Engineer: How does a nanobody grip a site where nonpolar helix side chains lie beside a cluster of positive and negative charges? The target is a DUF1330 domain-containing protein.

Target sequence: MSKAYWVSCYREISDPKKYASYIQLAIPAIAAGGGVFLARDVAAYAYEDGQQDRTIIIEFPDLESARATHDGEAYAAALEALGDGAVRDIRLVGGVSQA

Starting nanobody: EVQLVESGGGLVQAGDSLRLSCTASGRIFFPDGEAWFRQAPGKEREFVSVIRWNGGSTDYADSVRGRFSISADSAKNTVYLQMNSLKPEDTAVYYCAVDYVFSYNRYRNEKWYAHWGQGTQVTVSS

Here is the predicted structure of the unmutated complex.
């Protein structure tokens, strides 16, 4: 099984308290699912339609573990805490095979 | 819950130095930045300085630039504000705050900070 990647590109964070609550729940949920943060910062550069906003890359052992984490009850609680506090473009993608 | 504790305030004379400390405890998952704000009597709370955990970059309000210096000791979960060449205009309650959102156009605005300390009084007599 190839590694997989959870990529989040933030469009807006409108409620910092909801976002803080989300983070406190989401990070342990992601860790329990086997996720490891590779990038977690405001984008240093943005090109074309890119936005200089928060960009997150999380590595998972495989696509199924990433999907199970996103669809699981622990992350659902994090989403409930977030509510309408942020707008994100989230994608789960398989990594290229390593030869 | 996150707890921030400021210390190091006091009464000093113009020209003196003070070093404020802000120690974070509790469950803090990946804060992006920590900042100092201050509030003089009868005035709005204002930005003083910020440091980013990732990369260690800093910024300062114009009124304190060159006199104040912010630094961090991650091993102690502590952020410091070194205040040199103090003026009576620096008299205020100083607050530390944590931001999880840290963006280039918002870190000076107090409303984007999720967690705050109780404040420490700094009084500078002429």
């Amino acid at each position: 099984m190839s590694k997989a990647y959870w990529v989040s590109c933030y469009r807006e964070i409108s409620d910092p308290k909801k976002y803080a609550s989300y983070i406190q729940l989401a990070i342990p949920a992601i860790a329990a699912g086997g996720g490891v943060f590779l990038a977690r910062d405001v984008a240093a550069y943005a090109y074309e339609d890119g936005q200089q906003d928060r960009t997150i890359i999380i590595e998972f052992p495989d696509l199924e573990s990433a999907r199970a984490t996103h669809d699981g009850e622990a992350y659902a609680a994090a989403l409930e805490a977030l509510g309408d506090g942020a707008v994100r473009d989230i994608r789960l993608v398989g990594g290229v095979s390593q030869a | 819950e996150v707890q921030l504790v400021e210390s190091g305030g006091g009464l000093v004379q113009a020209g003196d130095s003070l070093r404020l400390s802000c120690t974070a405890s509790g469950r803090i998952f990946f804060p992006d930045g920590e900042a100092w704000f201050r509030q003089a009597p009868g005035k709005e709370r204002e930005f003083v300085s910020v440091i980013r955990w990732n990369g260690g970059s800093t910024d300062y309000a114009d009124s304190v630039r060159g006199r104040f210096s912010i630094s961090a000791d991650s091993a102690k979960n502590t952020v410091y504000l070194q205040m040199n060449s103090l003026k009576p205009e620096d008299t205020a309650v100083y607050y530390c705050a944590v931001d999880y959102v840290f963006s280039y156009n918002r870190y000076r605005n107090e409303k984007w900070y999720a967690h705050w300390g109780q404040g420490t009084q700094v009084t500078v007599s002429s």

Analyst: It has to cover nonpolar surface without stranding charges. All structures and binding effects here are computed predictions, not laboratory measurements. Numbering runs sequentially along each chain, not by an antibody scheme. Replacements are always in the binder and are made on the parent, the best design so far.

Engineer: CDR1's Phe30 lies against target Ile27, Phe37 and Arg40, and CDR3's Tyr100 against target Tyr19 and Ala20. What about Phe30→Leu and Tyr100→Leu, with Arg27→Tyr and Phe102→Thr at the fringe?

Analyst: The variant ranks lower and has no reliable bound arrangement. Lost aromatic surface may matter, but no single replacement can be blamed.

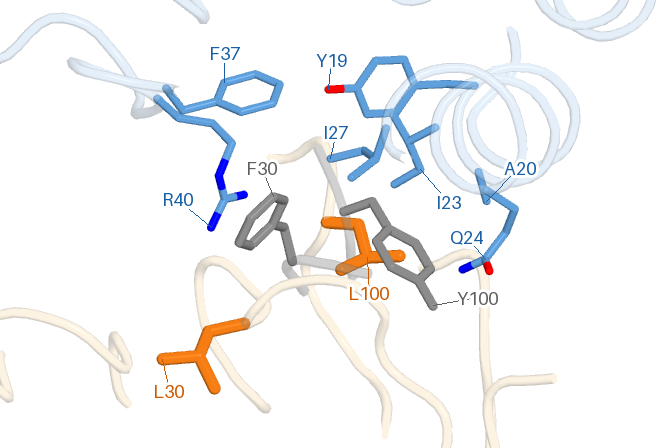
Tyr100→Leu and Phe30→Leu near target Tyr19, Ile27 and Phe37, with old side chains gray, new ones orange and target residues blue. In every panel, a dashed line is a polar contact in that particular model; some don't hold up in repeat predictions, and the text doesn't count them.

Engineer: Phe29 covers target Gln24, Ile27 and Pro28, Asn54 hydrogen-bonds to target Asp41, and Val101 meets target Ile13, Pro16 and Tyr19. How do Phe29→Tyr, Phe30→Gly, Asn54→Arg and Val101→Pro fare?

Analyst: Their predicted effect is negative, and the binder's placement becomes uncertain. Glycine and proline may reshape both loops.

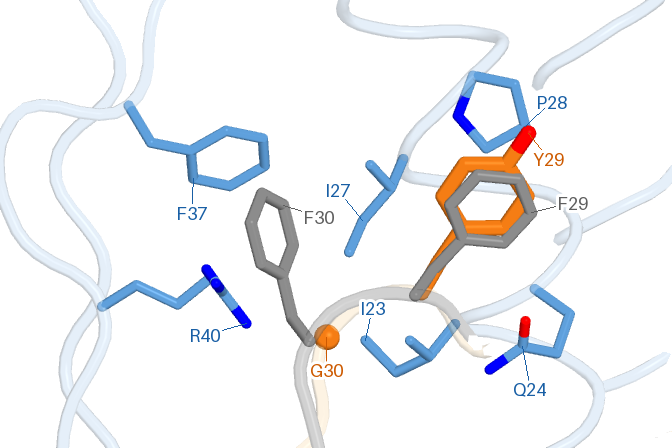
Phe29→Tyr and Phe30→Gly beside target Ile27, Pro28 and Arg40.

Engineer: And Tyr104→Asp with Trp112→Phe? The tyrosine touches target Val42 and Gln52, the tryptophan target Ser14 and Pro16.

Analyst: This is a poorer predicted binder, without dependable contacts. Shrinking both side chains plausibly weakens CDR3's hold.

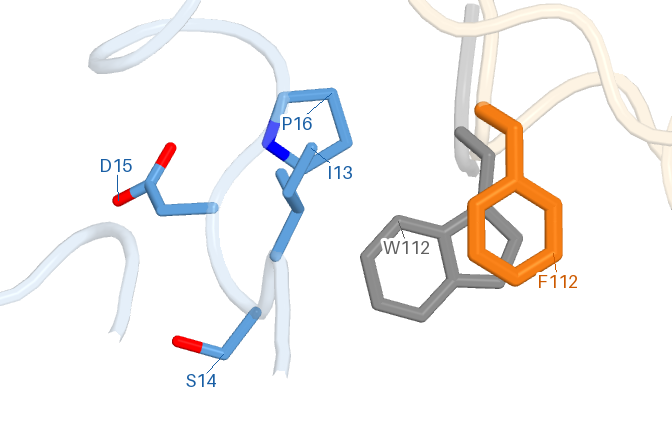
Trp112→Phe near target Ser14 and Pro16.

Engineer: What about Val101→Ala alone, facing target Ile13, Pro16 and Tyr19?

Analyst: It ranks higher and becomes the parent. Alanine keeps only the Tyr19 contact, so contacts do not explain the gain.

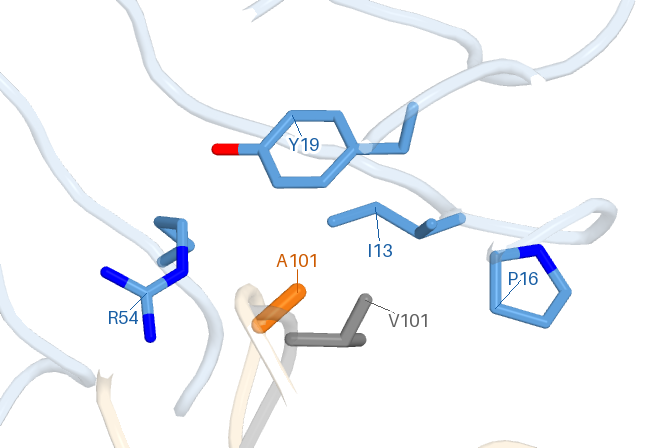
Val101→Ala among target Ile13, Pro16 and Tyr19.

Engineer: Suppose Phe29→Leu, on the target helix, accompanies Tyr113→Asp, which lacks a steady partner?

Analyst: That is predicted to be strongly deleterious, leaving no trustworthy pose. Leucine may cover the helix less well, though Tyr113 could also support its own loop.

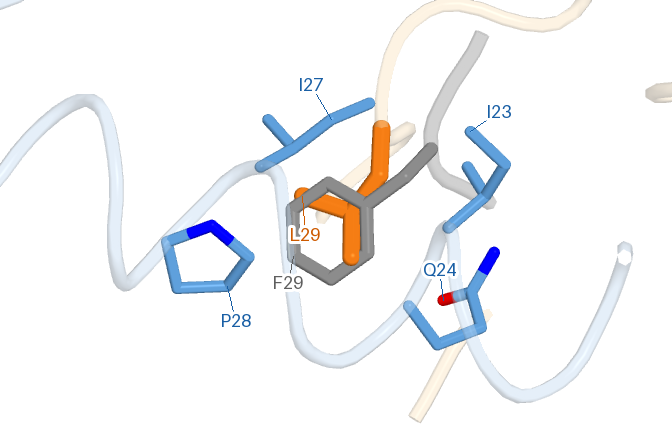
Phe29→Leu against target Gln24, Ile27 and Pro28.

Engineer: Besides packing, Phe30 makes a backbone hydrogen bond to target Arg40, while Lys111 grazes target Pro16. What follows from Phe30→Gly and Lys111→Asp?

Analyst: The pair is expected to enhance affinity, and both carry forward. Gly30 makes only faint contact, but Tyr100 gains a backbone hydrogen bond to target Arg54, which Ala101 now also touches. Perhaps removing the ring lets the loops settle differently.

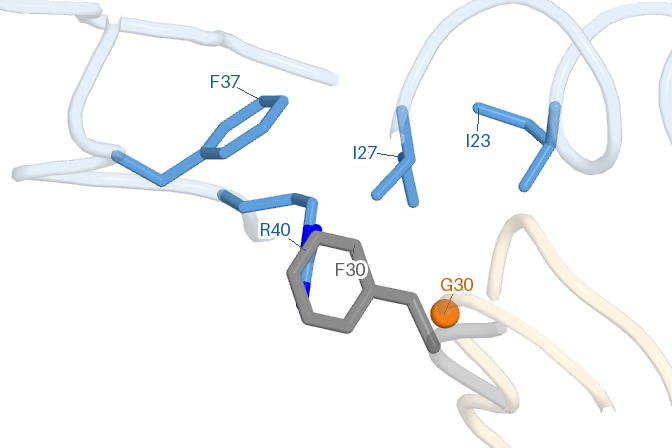
Phe30→Gly near target Ile27, Phe37 and Arg40.

Engineer: Ile28 brushes target Gln24, and Phe102 now rests on target Val42. What of Ile28→Asn and Phe102→Ser, plus Tyr100→Phe and Ala101→Ser beside target Tyr19 and Arg54?

Analyst: The variant ranks far lower. Despite new helix contacts, positions 100 and 101 let go of target Arg54 and Ser102 hardly reaches Val42, which suggests that the strand contacts matter.

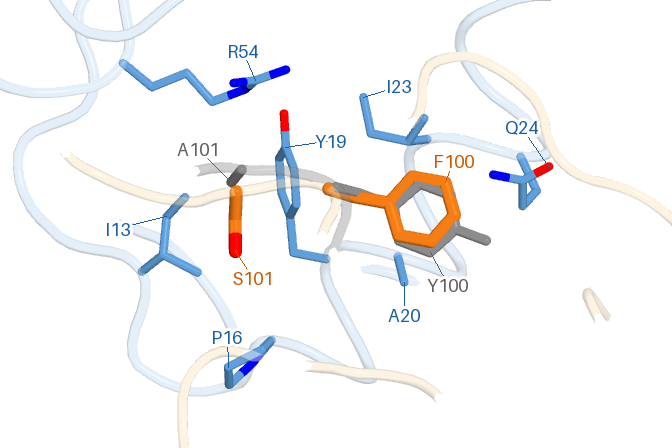
Tyr100→Phe and Ala101→Ser near target Tyr19, Ile23 and Arg54.

Engineer: Pro31 has no lasting target contact. Does Pro31→Met matter?

Analyst: It is expected to reduce affinity. Methionine finds no partner either, while Phe29's packing against target Gln24 and Tyr100's bond to target Arg54 disappear. Proline probably helps shape CDR1.

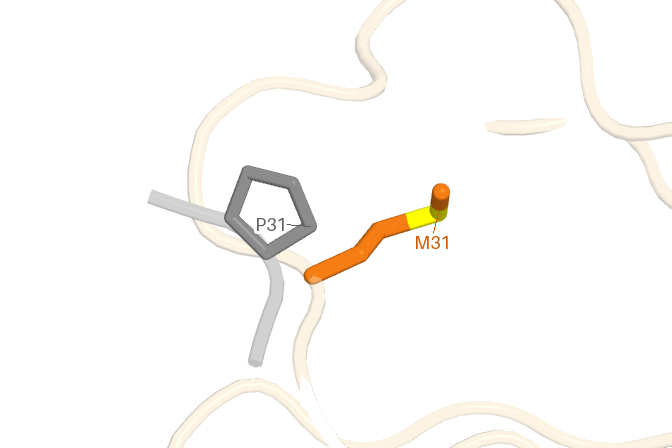
Pro31→Met, with no target residue close enough to draw.

Engineer: Asp32 forms a salt bridge with target Arg54 but sits near target Asp41, a like charge. How about Asp32→Glu with Ile28→Asn?

Analyst: The predicted effect is negative. Glutamate keeps both the bridge and the unfavorable neighbor, and Tyr100 loses its bond to Arg54, a possible cost.

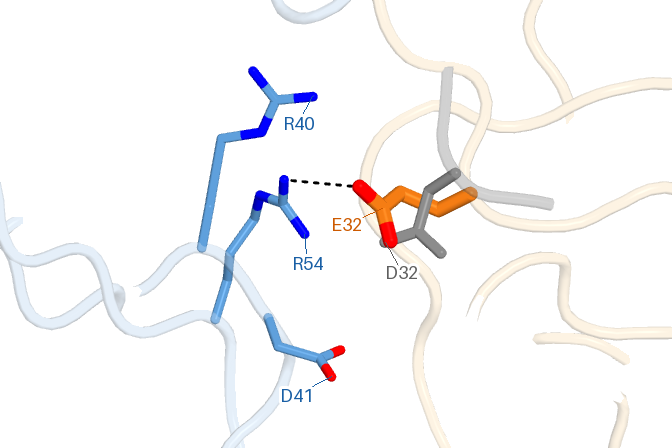
Asp32→Glu beside target Arg40, Asp41 and Arg54.

Engineer: Along the target's helical face, what about Phe29→Leu and Tyr100→Arg, with Gly30→Leu and Asp111→Glu at lightly touching positions?

Analyst: They give a much poorer predicted binder that cannot be placed with confidence. Losing both helix-facing rings is a plausible cause.

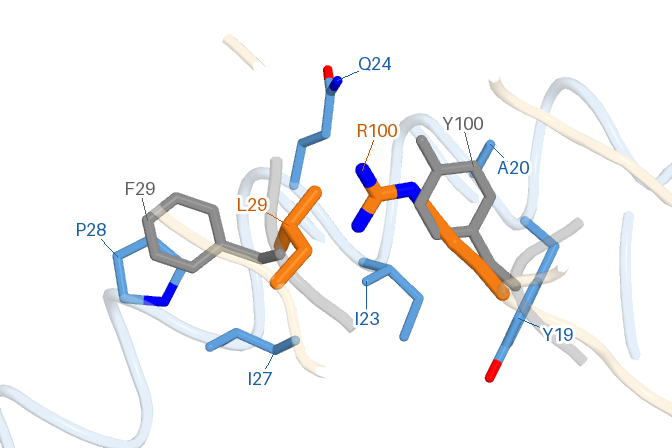
Tyr100→Arg and Phe29→Leu along target Tyr19, Gln24 and Ile27.

Engineer: CDR2's Arg52 pairs with target Asp41, yet lies near the target's positive Arg54. What does Arg52→Ile do?

Analyst: It is expected to reduce affinity sharply. Isoleucine makes no steady contact, and CDR3 loses contacts with Arg54. The salt bridge appears to outweigh any repulsion, and new CDR1 bonds to target Arg40 do not compensate.

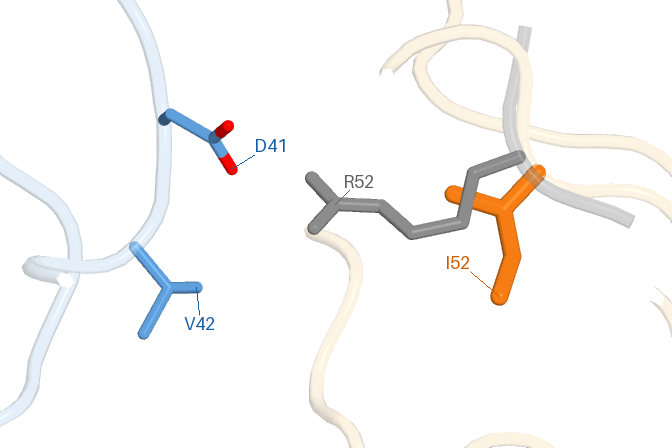
Arg52→Ile near target Asp41 and Val42.

Engineer: And Ile28→Asn with Asn54→Asp, where the old residues skim target Gln24 and Asp41 respectively?

Analyst: That ranks lower. Asn28 gains a backbone hydrogen bond to Gln24 as Phe29 loses its own, and Asp54 loses contact, possibly repelled by Asp41.

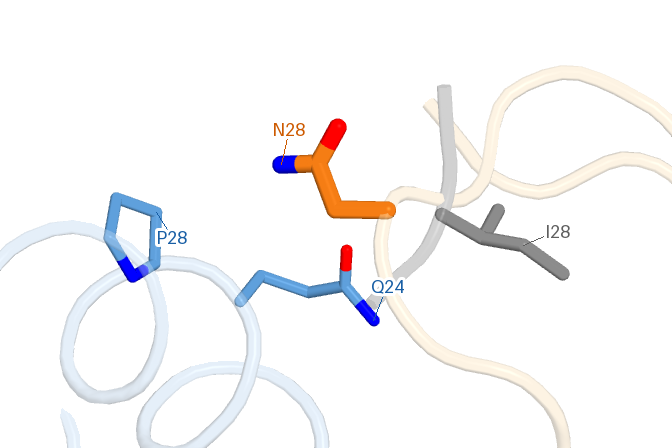
Ile28→Asn beside target Gln24 and Pro28.

Engineer: What about Arg27→Lys, just reaching target Gln24, with Tyr100→His over target Tyr19 and Ala20?

Analyst: The pair is predicted to be deleterious. Histidine preserves the packing but not the backbone bond to target Arg54, so the smaller ring may seat the loop differently.

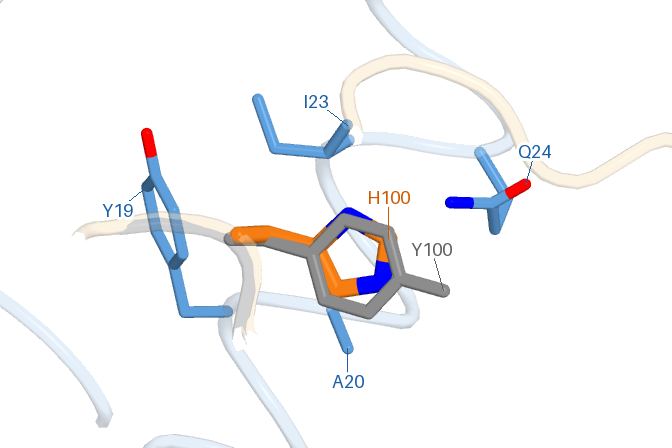
Tyr100→His against target Tyr19 and Ala20.

Engineer: Take Gly30→Pro near target Arg40, Arg52→Ile at target Asp41 and Phe102→Tyr on target Val42. How do they combine?

Analyst: The predicted effect is strongly negative. Tyr102 retains Val42 and Pro30's backbone bonds to Arg40, but the Asp41 salt bridge is gone again, probably the main loss.

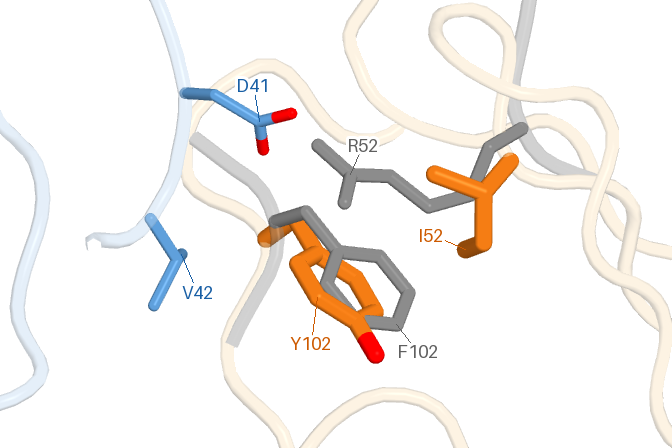
Phe102→Tyr and Arg52→Ile near target Asp41 and Val42.

Engineer: What if Asp32→Glu, at target Arg54, joins Tyr104→Lys, at target Val42 and Gln52, plus Asp99→Thr and Asn105→Ser, both without steady contacts?

Analyst: This is a better predicted binder and the new parent. Glu32 bridges target Arg40 and Arg54, clear of Asp41. Gly30's backbone bonds to Arg40, and Tyr100 trades its Arg54 bond for packing against target Ile23 and Gln24, while Lys104 disengages. Since glutamate also appears in a lower-ranked variant, its value seems to depend on context.

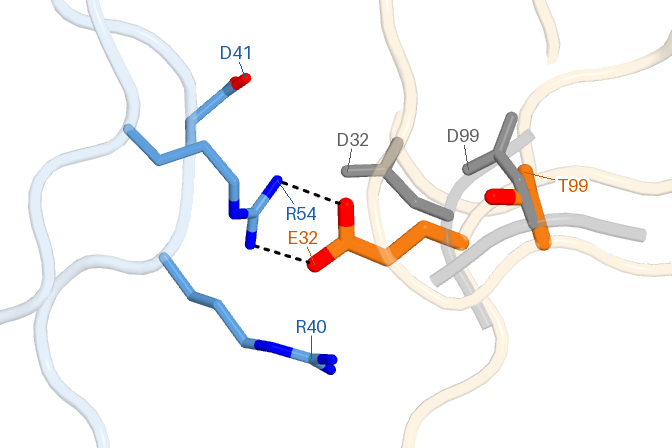
Asp32→Glu and Asp99→Thr with target Arg40, Asp41 and Arg54.

Engineer: With Gly30 bonded to target Arg40, Phe29 on the helix and Asn54 grazing target Asp41, what about Phe29→Leu, Gly30→Glu and Asn54→His?

Analyst: The variant ranks far lower, although Glu30 forms a salt bridge with Arg40. Leu29 misses target Ile27 and the backbone bond to Gln24, and Glu32 stops packing against Arg40. The added charge pair apparently cannot repay such losses.

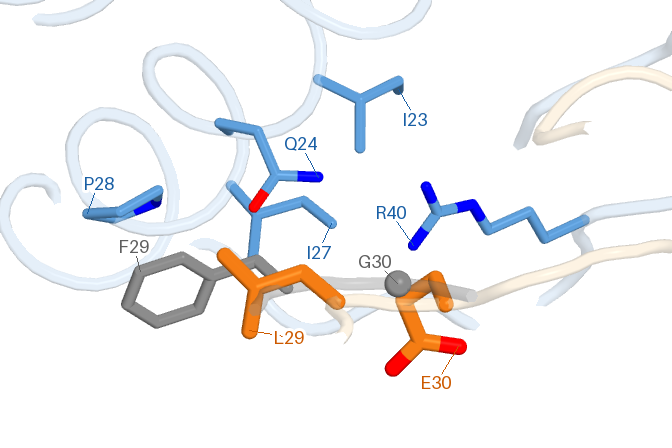
Phe29→Leu and Gly30→Glu near target Gln24, Ile27 and Arg40.

Engineer: Glu32 holds both target arginines, and Ala101 touches target Tyr19 and Arg54. How do Glu32→Asp and Ala101→Asn fare with the peripheral Trp53→Leu and Asp111→Lys?

Analyst: They are expected to reduce affinity. Asn101 hydrogen-bonds to Arg54, but Asp32 loses Arg40 and sits near target Asp41 again, suggesting that glutamate's reach matters here.

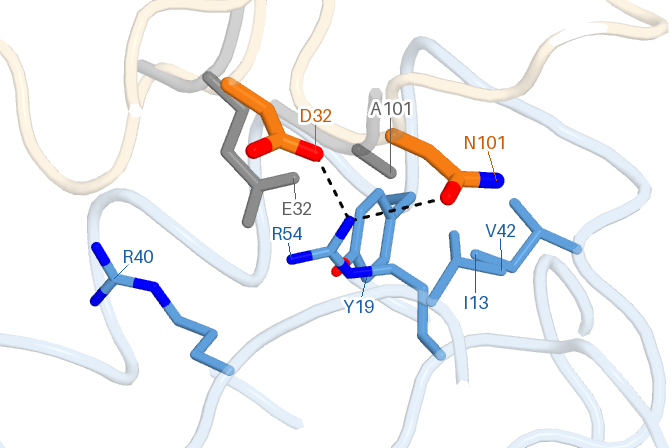
Ala101→Asn and Glu32→Asp with target Ile13, Arg40 and Arg54.

Engineer: And Ala101→Asp at that same spot, with Ile28→Asn by target Gln24 and Glu34→Val, which has no steady partner?

Analyst: The set is predicted to be beneficial, and all three carry forward. Asp101 forms a salt bridge with target Arg54 despite nearby Asp53. Tyr100 hydrogen-bonds to target Tyr19 and Gln24, and Ser103 meets target Val42. The bridge is a likely contributor, though no variant isolates it.

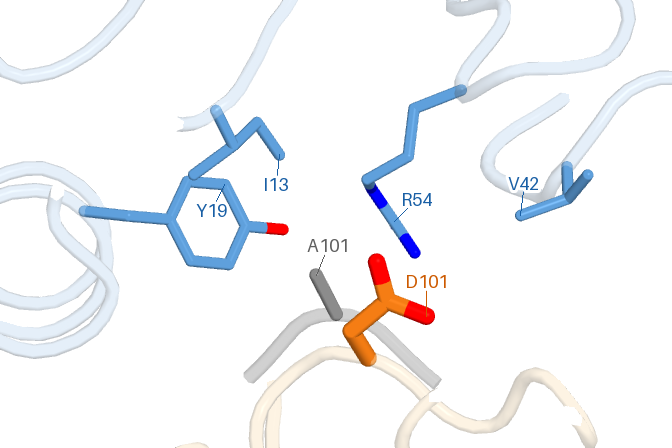
Ala101→Asp near target Tyr19, Val42 and Arg54.

Engineer: Tyr100 now lies across target Ala20, Ile23 and Gln24, while Phe102 skims target Asp41 and Arg54. What about Tyr100→Ala with Phe102→Lys?

Analyst: That is a far poorer predicted binder, with no credible pose. Alanine presumably uncovers the helix, and lysine may repel Arg54.

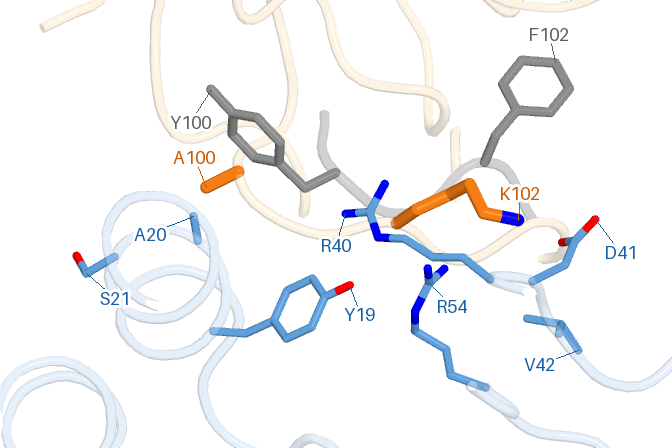
Tyr100→Ala and Phe102→Lys laid onto the parent's pose, near target Tyr19, Ala20, Asp41 and Arg54.

Engineer: Which design ranks highest overall?

Analyst: The parent carrying Ile28→Asn, Phe30→Gly, Asp32→Glu, Glu34→Val, Asp99→Thr, Val101→Asp, Tyr104→Lys, Asn105→Ser and Lys111→Asp. It ranks far above the start, and its interface is predicted with confidence.

Its sequence: EVQLVESGGGLVQAGDSLRLSCTASGRNFGPEGVAWFRQAPGKEREFVSVIRWNGGSTDYADSVRGRFSISADSAKNTVYLQMNSLKPEDTAVYYCAVTYDFSKSRYRNEDWYAHWGQGTQVTVSS

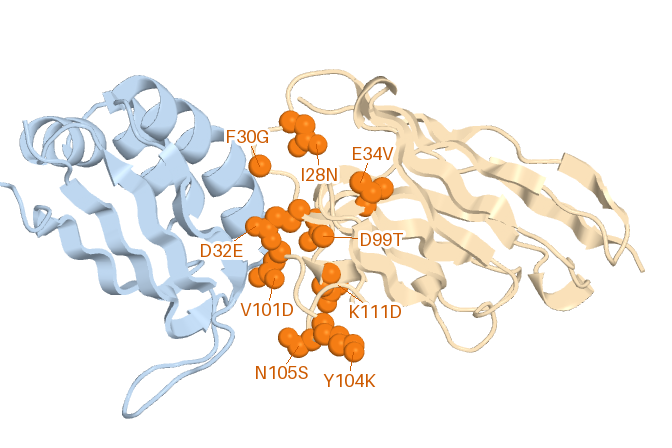
The final complex, with the target pale blue, the binder pale orange and side chains that differ from the start as orange spheres.

Engineer: So what does this target want from a binder?

Analyst: The predictions favor aromatic rings on the helical face: Phe29 over target Gln24, Ile27 and Pro28, Tyr100 over target Ala20, Ile23 and Gln24, and Trp112 over target Ile13, Pro16 and Tyr19. Alongside, they favor complementary charges: Glu32 for target Arg40 and Arg54, Asp101 for target Arg54, Arg52 for target Asp41 and Arg106 for target Asp53. Gly30 and Pro31 seem to serve through backbone contact and loop shape.

They disfavor losing Arg52 or Pro31 and, judging from combined replacements, shrinking those rings or placing an acid next to target Asp41.